Antibody variants against a LuxR-type helix-turn-helix protein

The target is an HTH luxR-type domain-containing protein from Eubacteriales, or possibly one domain of it. Its site spans helices and loops, with hydrophobic side chains alongside polar and charged ones.

Target sequence: MLTRSEVVVSKSHYNEIANKYKLTKRERQLGFLKLAGFSNYRITQCYGISVMTVKKHFTHIYEKMFVHGRKEFVQLFEEEIKIV

Starting antibody Fv: VH: QVQLVQSGAEVKKPGSSVKVSCKASGGFSPFYTIHWVRQAPGQGLEWMGEIFDFFELIDYNQRFKGRVTITADESTSTAYMELSSLRSEDTAVYYCARGNSWTTSGAMDIWGQGTLVTVSS VL: DIVMTQTPLSLSVTPGQPASISCRSSQSLLDENGNTLLHWYLQKPGQSPQLLIYEVSNRFSGVPDRFSGSGSGTDFTLKISRVEAEDVGVYYCMQSFDVQRTFGQGTKLEIK

Structure prediction before any mutation:
Amino acid sequence: MLTRSEVVVSKSHYNEIANKYKLTKRERQLGFLKLAGFSNYRITQCYGISVMTVKKHFTHIYEKMFVHGRKEFVQLFEEEIKIV
Amino acid sequence: QVQLVQSGAEVKKPGSSVKVSCKASGGFSPFYTIHWVRQAPGQGLEWMGEIFDFFELIDYNQRFKGRVTITADESTSTAYMELSSLRSEDTAVYYCARGNSWTTSGAMDIWGQGTLVTVSS
Amino acid sequence: DIVMTQTPLSLSVTPGQPASISCRSSQSLLDENGNTLLHWYLQKPGQSPQLLIYEVSNRFSGVPDRFSGSGSGTDFTLKISRVEAEDVGVYYCMQSFDVQRTFGQGTKLEIK
């Protein structure tokens, strides 16, 4: 059993989960950055977009994935990784 | 255990380019980034850029004004930093370092041994 | 860029005595998740830098417990409770809050 600090998500596995929840290309990119520990501020700098735009994207991502915020979002991927 | 092994020292003339390699012995992880940091003789540390290979997301220190190109080759687990239009003030030791946002919030937890680049006429 | 200011720039310490190094950032390093993105490195003579402390106060693996970090907002401190000969080198603070990472100027620690 891997600890949270040792969790590794392969590129193909992440993309498989993203397809399951029908994330768009942009949502997939932002979701992985959030999963990799990027703050919303850091994401705004990476893409040159506003913090409000980033928050709007995550609201939609969380809706698609049936989660209520960052903690549940991360937890969803941790649980799927542990099963495998 | 992961190690970062860099290419050897180089002597370059002003106006030329240098490309330093950094091989990760444990391979690239989708959560790791590679940073480049330089240190001029007797000086402090200066961040040059970061590559997040998973999405080819690259961020540069704007002070280099487009003279730095950072790339990675996943198949060889090797990152590269190329500095062009070299000047004498570019004489420095160039380090690569691994960042991990999961475990250390993007702190650089593993460093290469450094590559001395000397720019002289 | 976020400016990181270290004091003192040079420190001479008798073995067994405490040492304290200050780092100040030009803006808050507290992110939206409640993490403060301030880290400390040691560069021993002739060596690459090594991570000592991440997120203000967390000791990295293998770092002795005589090293501790504290602070909040813009003011941070690295303390060594009992300086040993192996602690000689240059100490740097670094912020990872901004894409443009910046280091402090460094604090050279020497043994008297």

Every structure and binding outcome here is computed, not measured. Antibody residues are marked VH or VL and numbered sequentially along each chain; unmarked residues belong to the target. The starting design is the first current lead.

Problem 1. Would a variant with VH Glu50Gly, VL Glu32Arg and VL Val99Ile bind less well than the current lead?

Solution. Yes, it is predicted to bind less well, and the lead stays. In the lead, VH Glu50 forms a salt bridge with Arg42, VL Glu32 hydrogen-bonds to Asn40, and VL Val99 rests on Gln45. The variant cannot be placed reliably, so blaming the lost glutamates is only a guess.

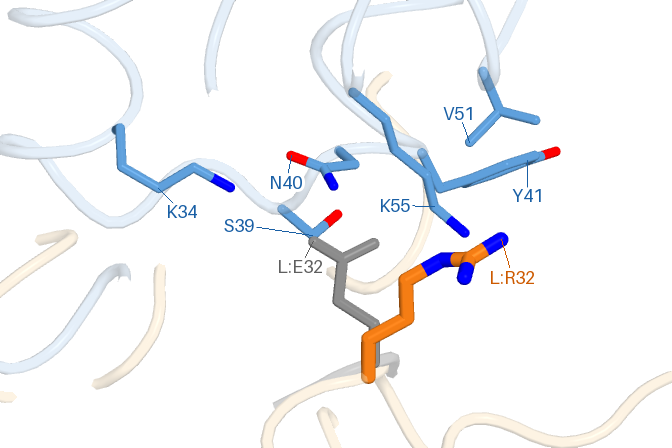
VL Glu32Arg, overlaid on the earlier pose near Ser39 and Asn40, with the old side chain gray, the new orange and target residues blue. The close-ups each come from a single predicted structure, whose polar contacts are dashed; only those that persist from model to model count as bonds in the text.

Problem 2. Does VH Trp102Ser make this a weaker binder?

Solution. Not weaker, just equivalent in the prediction, so the lead stays. The CDR-H3 tryptophan lies against Arg4, Leu35 and Ala36 and hydrogen-bonds to the Leu35 backbone. Serine only grazes them, suggesting that the large ring adds little.

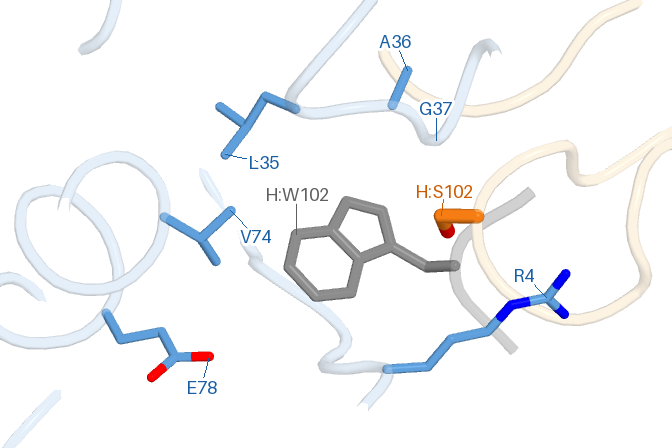
VH Trp102Ser beside Arg4, Leu35 and Ala36.

Problem 3. Is the effect of VH Ser101Tyr on affinity positive, negative or null?

Solution. The predicted effect is positive and large, and this becomes the current lead. Serine touches Gly37, whereas tyrosine reaches from CDR-H3 to Ala36 and Phe38 and hydrogen-bonds to Arg42. Its ring probably covers nonpolar surface that serine leaves open.

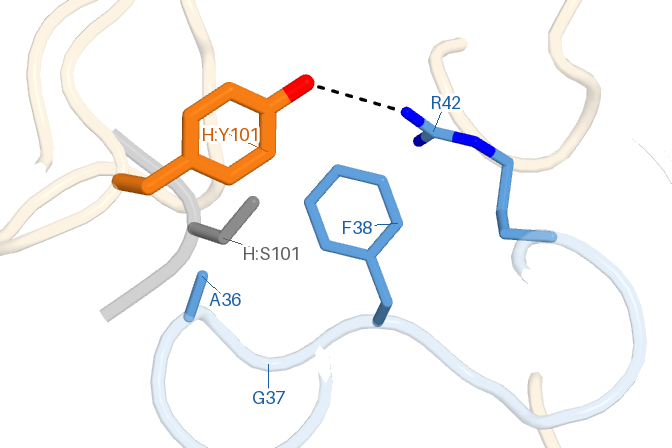
VH Ser101Tyr with Ala36, Phe38 and Arg42.

Problem 4. Would VH Phe55Leu with VH Trp102Ala bind less well than the current lead?

Solution. No, it is predicted to bind better, and both changes are kept. In CDR-H2, leucine retains phenylalanine's contacts with Gln29 and Phe32 and adds Leu33. Alanine trades tryptophan's packing, now on Arg4, Val7 and Val9, for a backbone hydrogen bond with Ser5. Elsewhere, VH Glu74 gains a salt bridge to Lys11 and VH Tyr101 loses its Arg42 bond. Neither change can be credited alone.

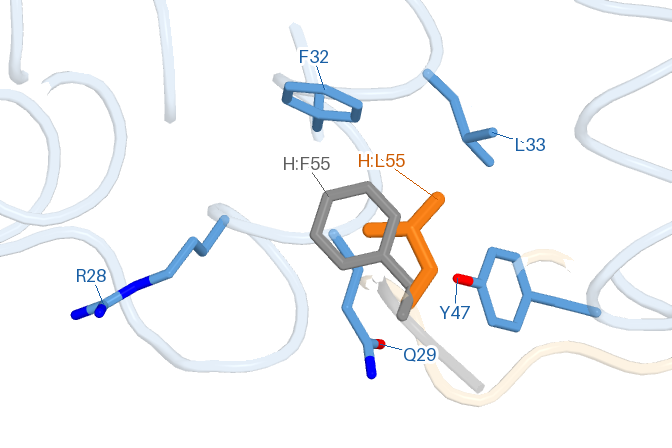
VH Phe55Leu near Gln29, Phe32 and Leu33.

Problem 5. Might VH Phe54Tyr weaken binding?

Solution. Predicted binding is equivalent, and the lead stands. Either ring at this CDR-H2 position sits against Lys11 and Phe32. Tyrosine adds a hydrogen bond to Asn15, perhaps offset by losing the Tyr14 contact and the VH Glu74 salt bridge.

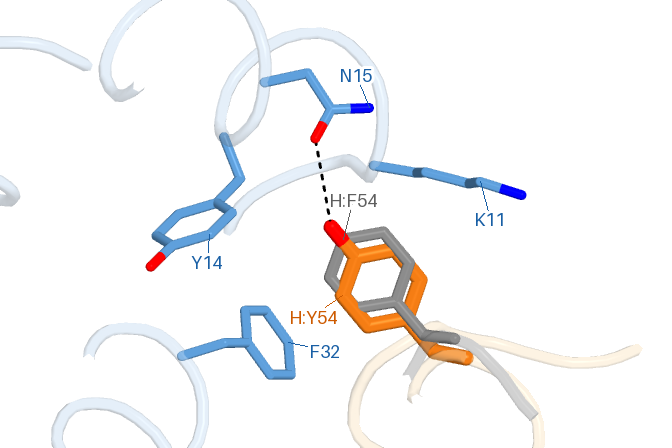
VH Phe54Tyr among Lys11, Tyr14, Asn15 and Phe32.

Problem 6. Is the joint effect of VH Leu55His and VL Asn33Tyr positive, negative or null?

Solution. Negative, as modelled, and neither is kept. Histidine touches Phe32 but loses Gln29 and Leu33. In CDR-L1, tyrosine replaces a hydrogen bond to the Gly37 backbone with bonds to Lys34 and the Phe38 backbone. Polar histidine may suit the hydrophobic patch poorly, but this round cannot separate the changes.

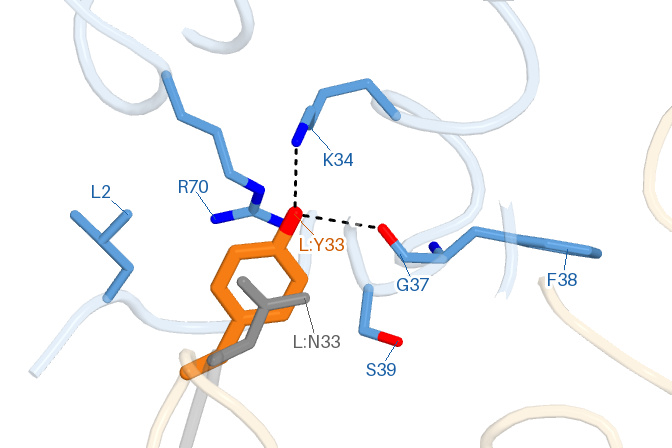
VL Asn33Tyr with Lys34, Gly37 and Phe38.

Problem 7. Would a variant with VH Phe31Glu, VH Leu55Tyr and VL Asp31Asn bind less well?

Solution. Yes, far less well by prediction, so it is dropped. In the lead, VH Phe31 of CDR-H1 nestles among Val9, Phe32, Leu35 and Ala36, VH Leu55 also meets Phe32, and VL Asp31 touches Ser39. Burying a charge in the hydrophobic cluster is plausibly costly, though no dependable structure emerges to show it.

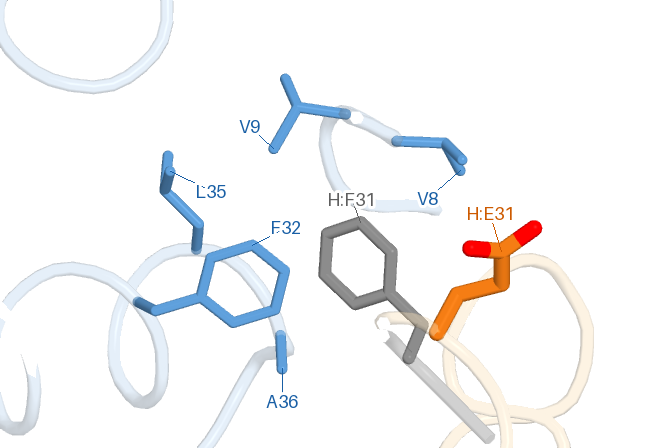
VH Phe31Glu near Val9, Phe32, Leu35 and Ala36.

Problem 8. Does VL Phe97Leu make the antibody a weaker binder?

Solution. No, computed binding is about equal, and the lead stays. The CDR-L3 phenylalanine leans on Tyr41, which leucine hardly reaches, so that contact appears dispensable.

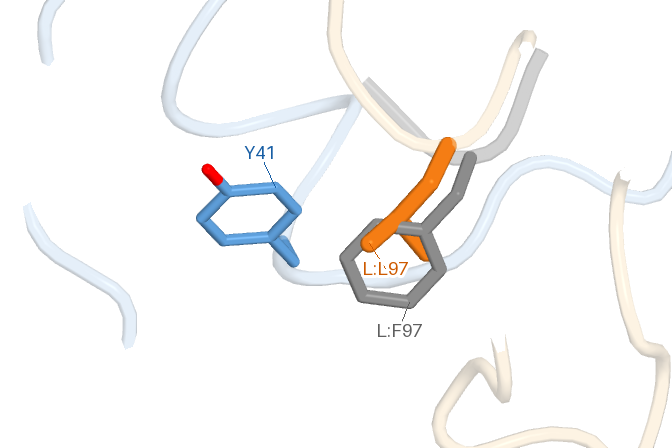
VL Phe97Leu beside Tyr41.

Problem 9. Is the effect of VH Phe54Val with VL Asp98Leu positive, negative or null?

Solution. The predicted effect is negative, and both are dropped. Valine keeps Lys11 and Phe32 but loses Tyr14. Leucine touches Tyr41 and Gln45 without aspartate's hydrogen bonds to them. Either loss could matter, and new bonds to Arg42 elsewhere do not compensate.

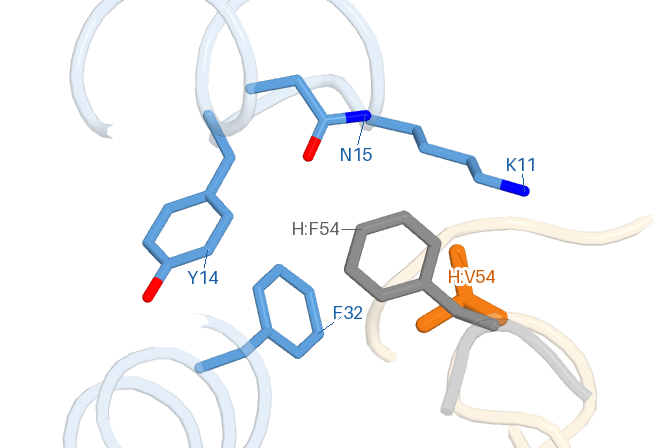
VH Phe54Val with Lys11, Tyr14 and Phe32.

Problem 10. Would the VH Phe31Asn variant bind less well than the current lead?

Solution. Yes, it is expected to, and phenylalanine stays. The smaller, polar asparagine only skims Val7, Val8, Val9 and Phe32 and leaves Leu35 and Ala36. Lost hydrophobic packing is the likely cause.

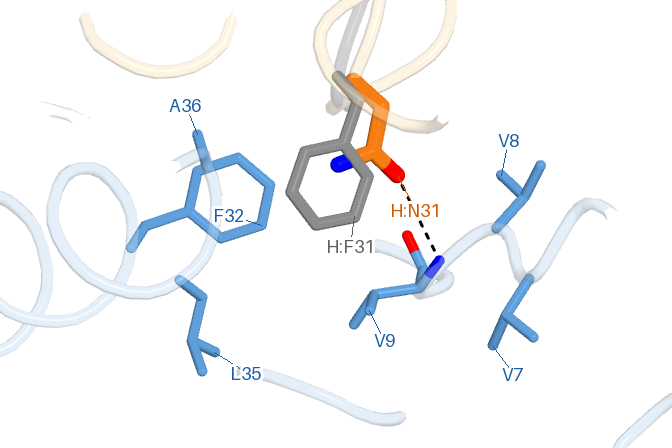
VH Phe31Asn near Val7, Val8, Val9 and Phe32.

Problem 11. Might VH Phe31Val with VH Asp59Phe give a weaker binder?

Solution. Yes, a far weaker one in the prediction, and neither is kept. Valine scarcely reaches Val7 and Phe32, so hydrophobicity without size seems insufficient. The new CDR-H2 phenylalanine presses on Cys46, which aspartate only brushed, while VH Leu57 loses Cys46 and VL Asp98 loses its hydrogen bonds. Both changes may contribute.

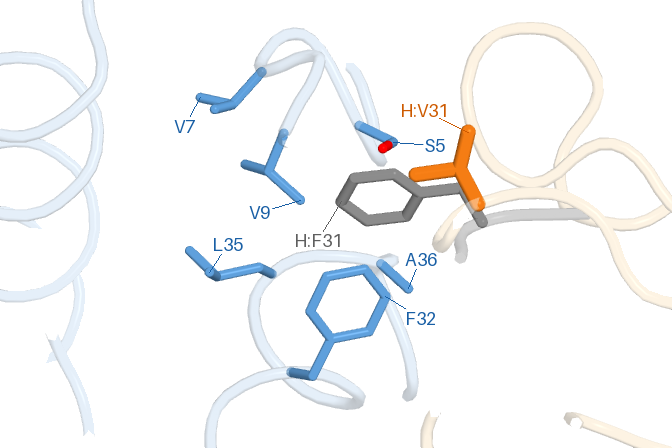
VH Phe31Val near Val7, Val9 and Phe32.

Problem 12. Is the effect of VH Phe31Tyr positive, negative or null?

Solution. Essentially null, as computed, so the lead stands. Tyrosine keeps Val9, Phe32 and Ala36, exchanges Leu35 for Val8, and hydrogen-bonds to the Val7 and Val9 backbone. The shared aromatic ring seems to be what matters.

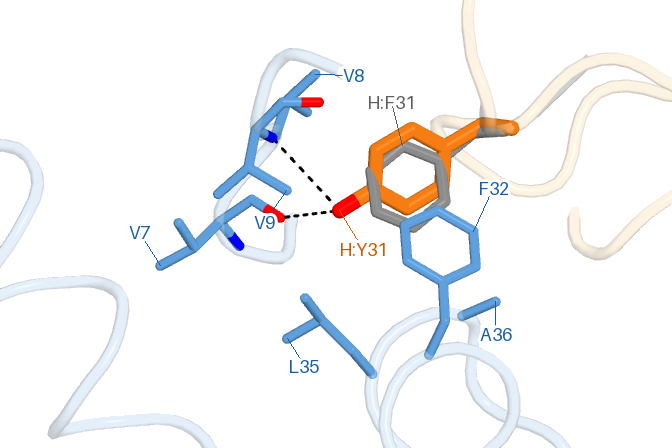
VH Phe31Tyr with Val7, Val9, Phe32 and Ala36.

Problem 13. Would the VH Ser105Thr variant bind less well?

Solution. No, about as well by prediction, and serine stays. Threonine's extra methyl turns a glancing CDR-H3 contact with Arg4 into packing, without evident benefit.

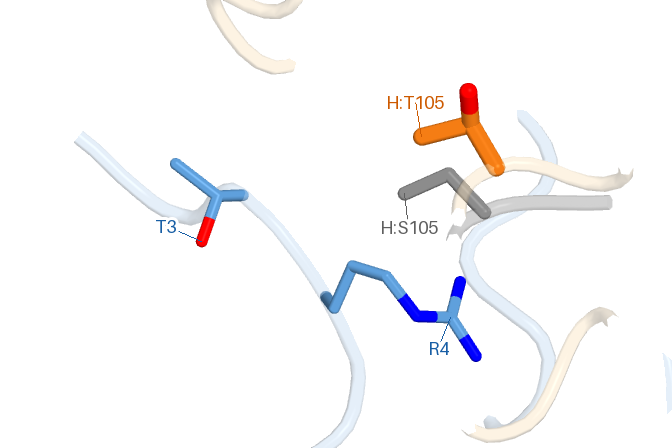
VH Ser105Thr beside Thr3 and Arg4.

Problem 14. Do VH Leu55Val, VH Leu57Ile and VL Val99Thr together weaken binding?

Solution. Predicted binding is in fact stronger, and this becomes the current lead. VH Val55 keeps leucine's contacts and adds a backbone hydrogen bond to Gln29. VH Ile57 touches Leu33 as well as Cys46, and neighboring VH Glu56 gains a salt bridge to Lys25. VL Thr99, shaped like valine but bearing a hydroxyl, adds hydrogen bonds to Arg42 and Gln45. The credit belongs to the set.

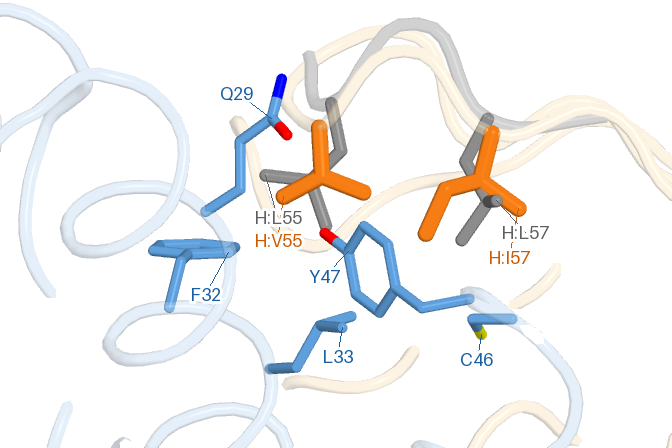
VH Leu55Val and VH Leu57Ile with Gln29, Phe32, Leu33 and Cys46.

Problem 15. Is the effect of VH Val55Gln with VL Phe97Met positive, negative or null?

Solution. Strongly negative, as modelled, and the lead stays. Glutamine keeps Phe32 and Leu33 but loses Gln29, and the VH Glu56 salt bridge and VH Tyr101 contact with Ala36 disappear. Methionine still meets Tyr41 and adds a backbone bond to Gln45. Since VL position 97 tolerates leucine, the polar glutamine is the likelier cause, though it is not tested alone.

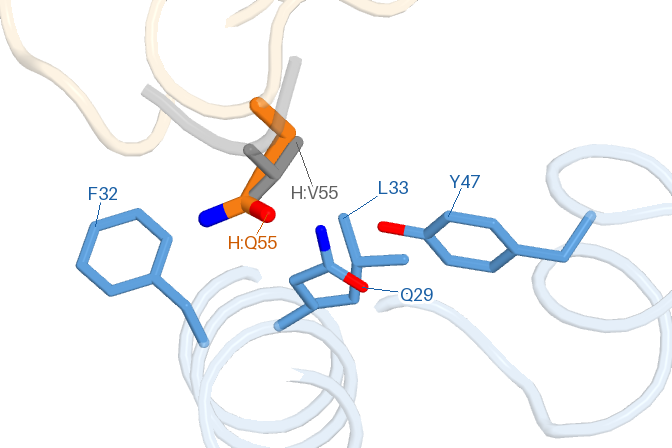
VH Val55Gln near Gln29, Phe32 and Leu33.

The best design comes from round 14 and is predicted to bind far better than the start, with a confidently modelled interface. It carries VH Phe55Val, VH Leu57Ile, VH Ser101Tyr, VH Trp102Ala and VL Val99Thr.

Final sequence: VH: QVQLVQSGAEVKKPGSSVKVSCKASGGFSPFYTIHWVRQAPGQGLEWMGEIFDFVEIIDYNQRFKGRVTITADESTSTAYMELSSLRSEDTAVYYCARGNYATTSGAMDIWGQGTLVTVSS VL: DIVMTQTPLSLSVTPGQPASISCRSSQSLLDENGNTLLHWYLQKPGQSPQLLIYEVSNRFSGVPDRFSGSGSGTDFTLKISRVEAEDVGVYYCMQSFDTQRTFGQGTKLEIK

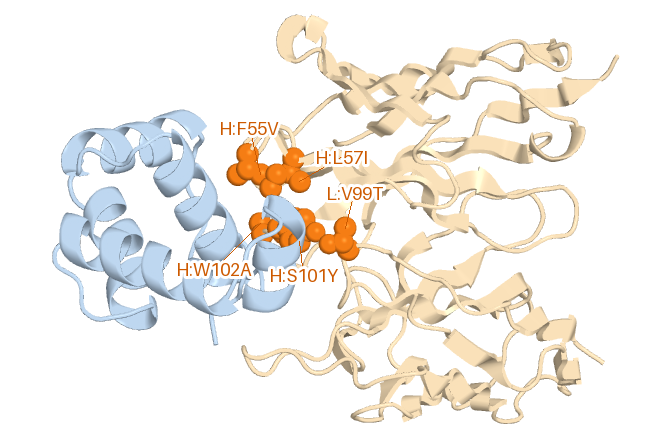
The final complex, with the target pale blue, the antibody pale orange and side chains that differ from the start as orange spheres.

The predictions favor covering the target's hydrophobic surface, most clearly with tyrosine at VH 101 against Ala36 and Phe38, and an aromatic ring at VH 31 against Val9 and Phe32. On the less certain evidence of combined changes, they favor branched aliphatic residues at VH 55 and VH 57 near Leu33, an aromatic at VH 54, and hydrogen-bonding side chains at VL 98 and VL 99 facing Tyr41, Arg42 and Gln45. Large rings appear unnecessary at VH 102 and VL 97. The predictions disfavor small or charged replacements at VH 31 and, more tentatively, polar ones at VH 55 and losing VH Glu50 together with VL Glu32.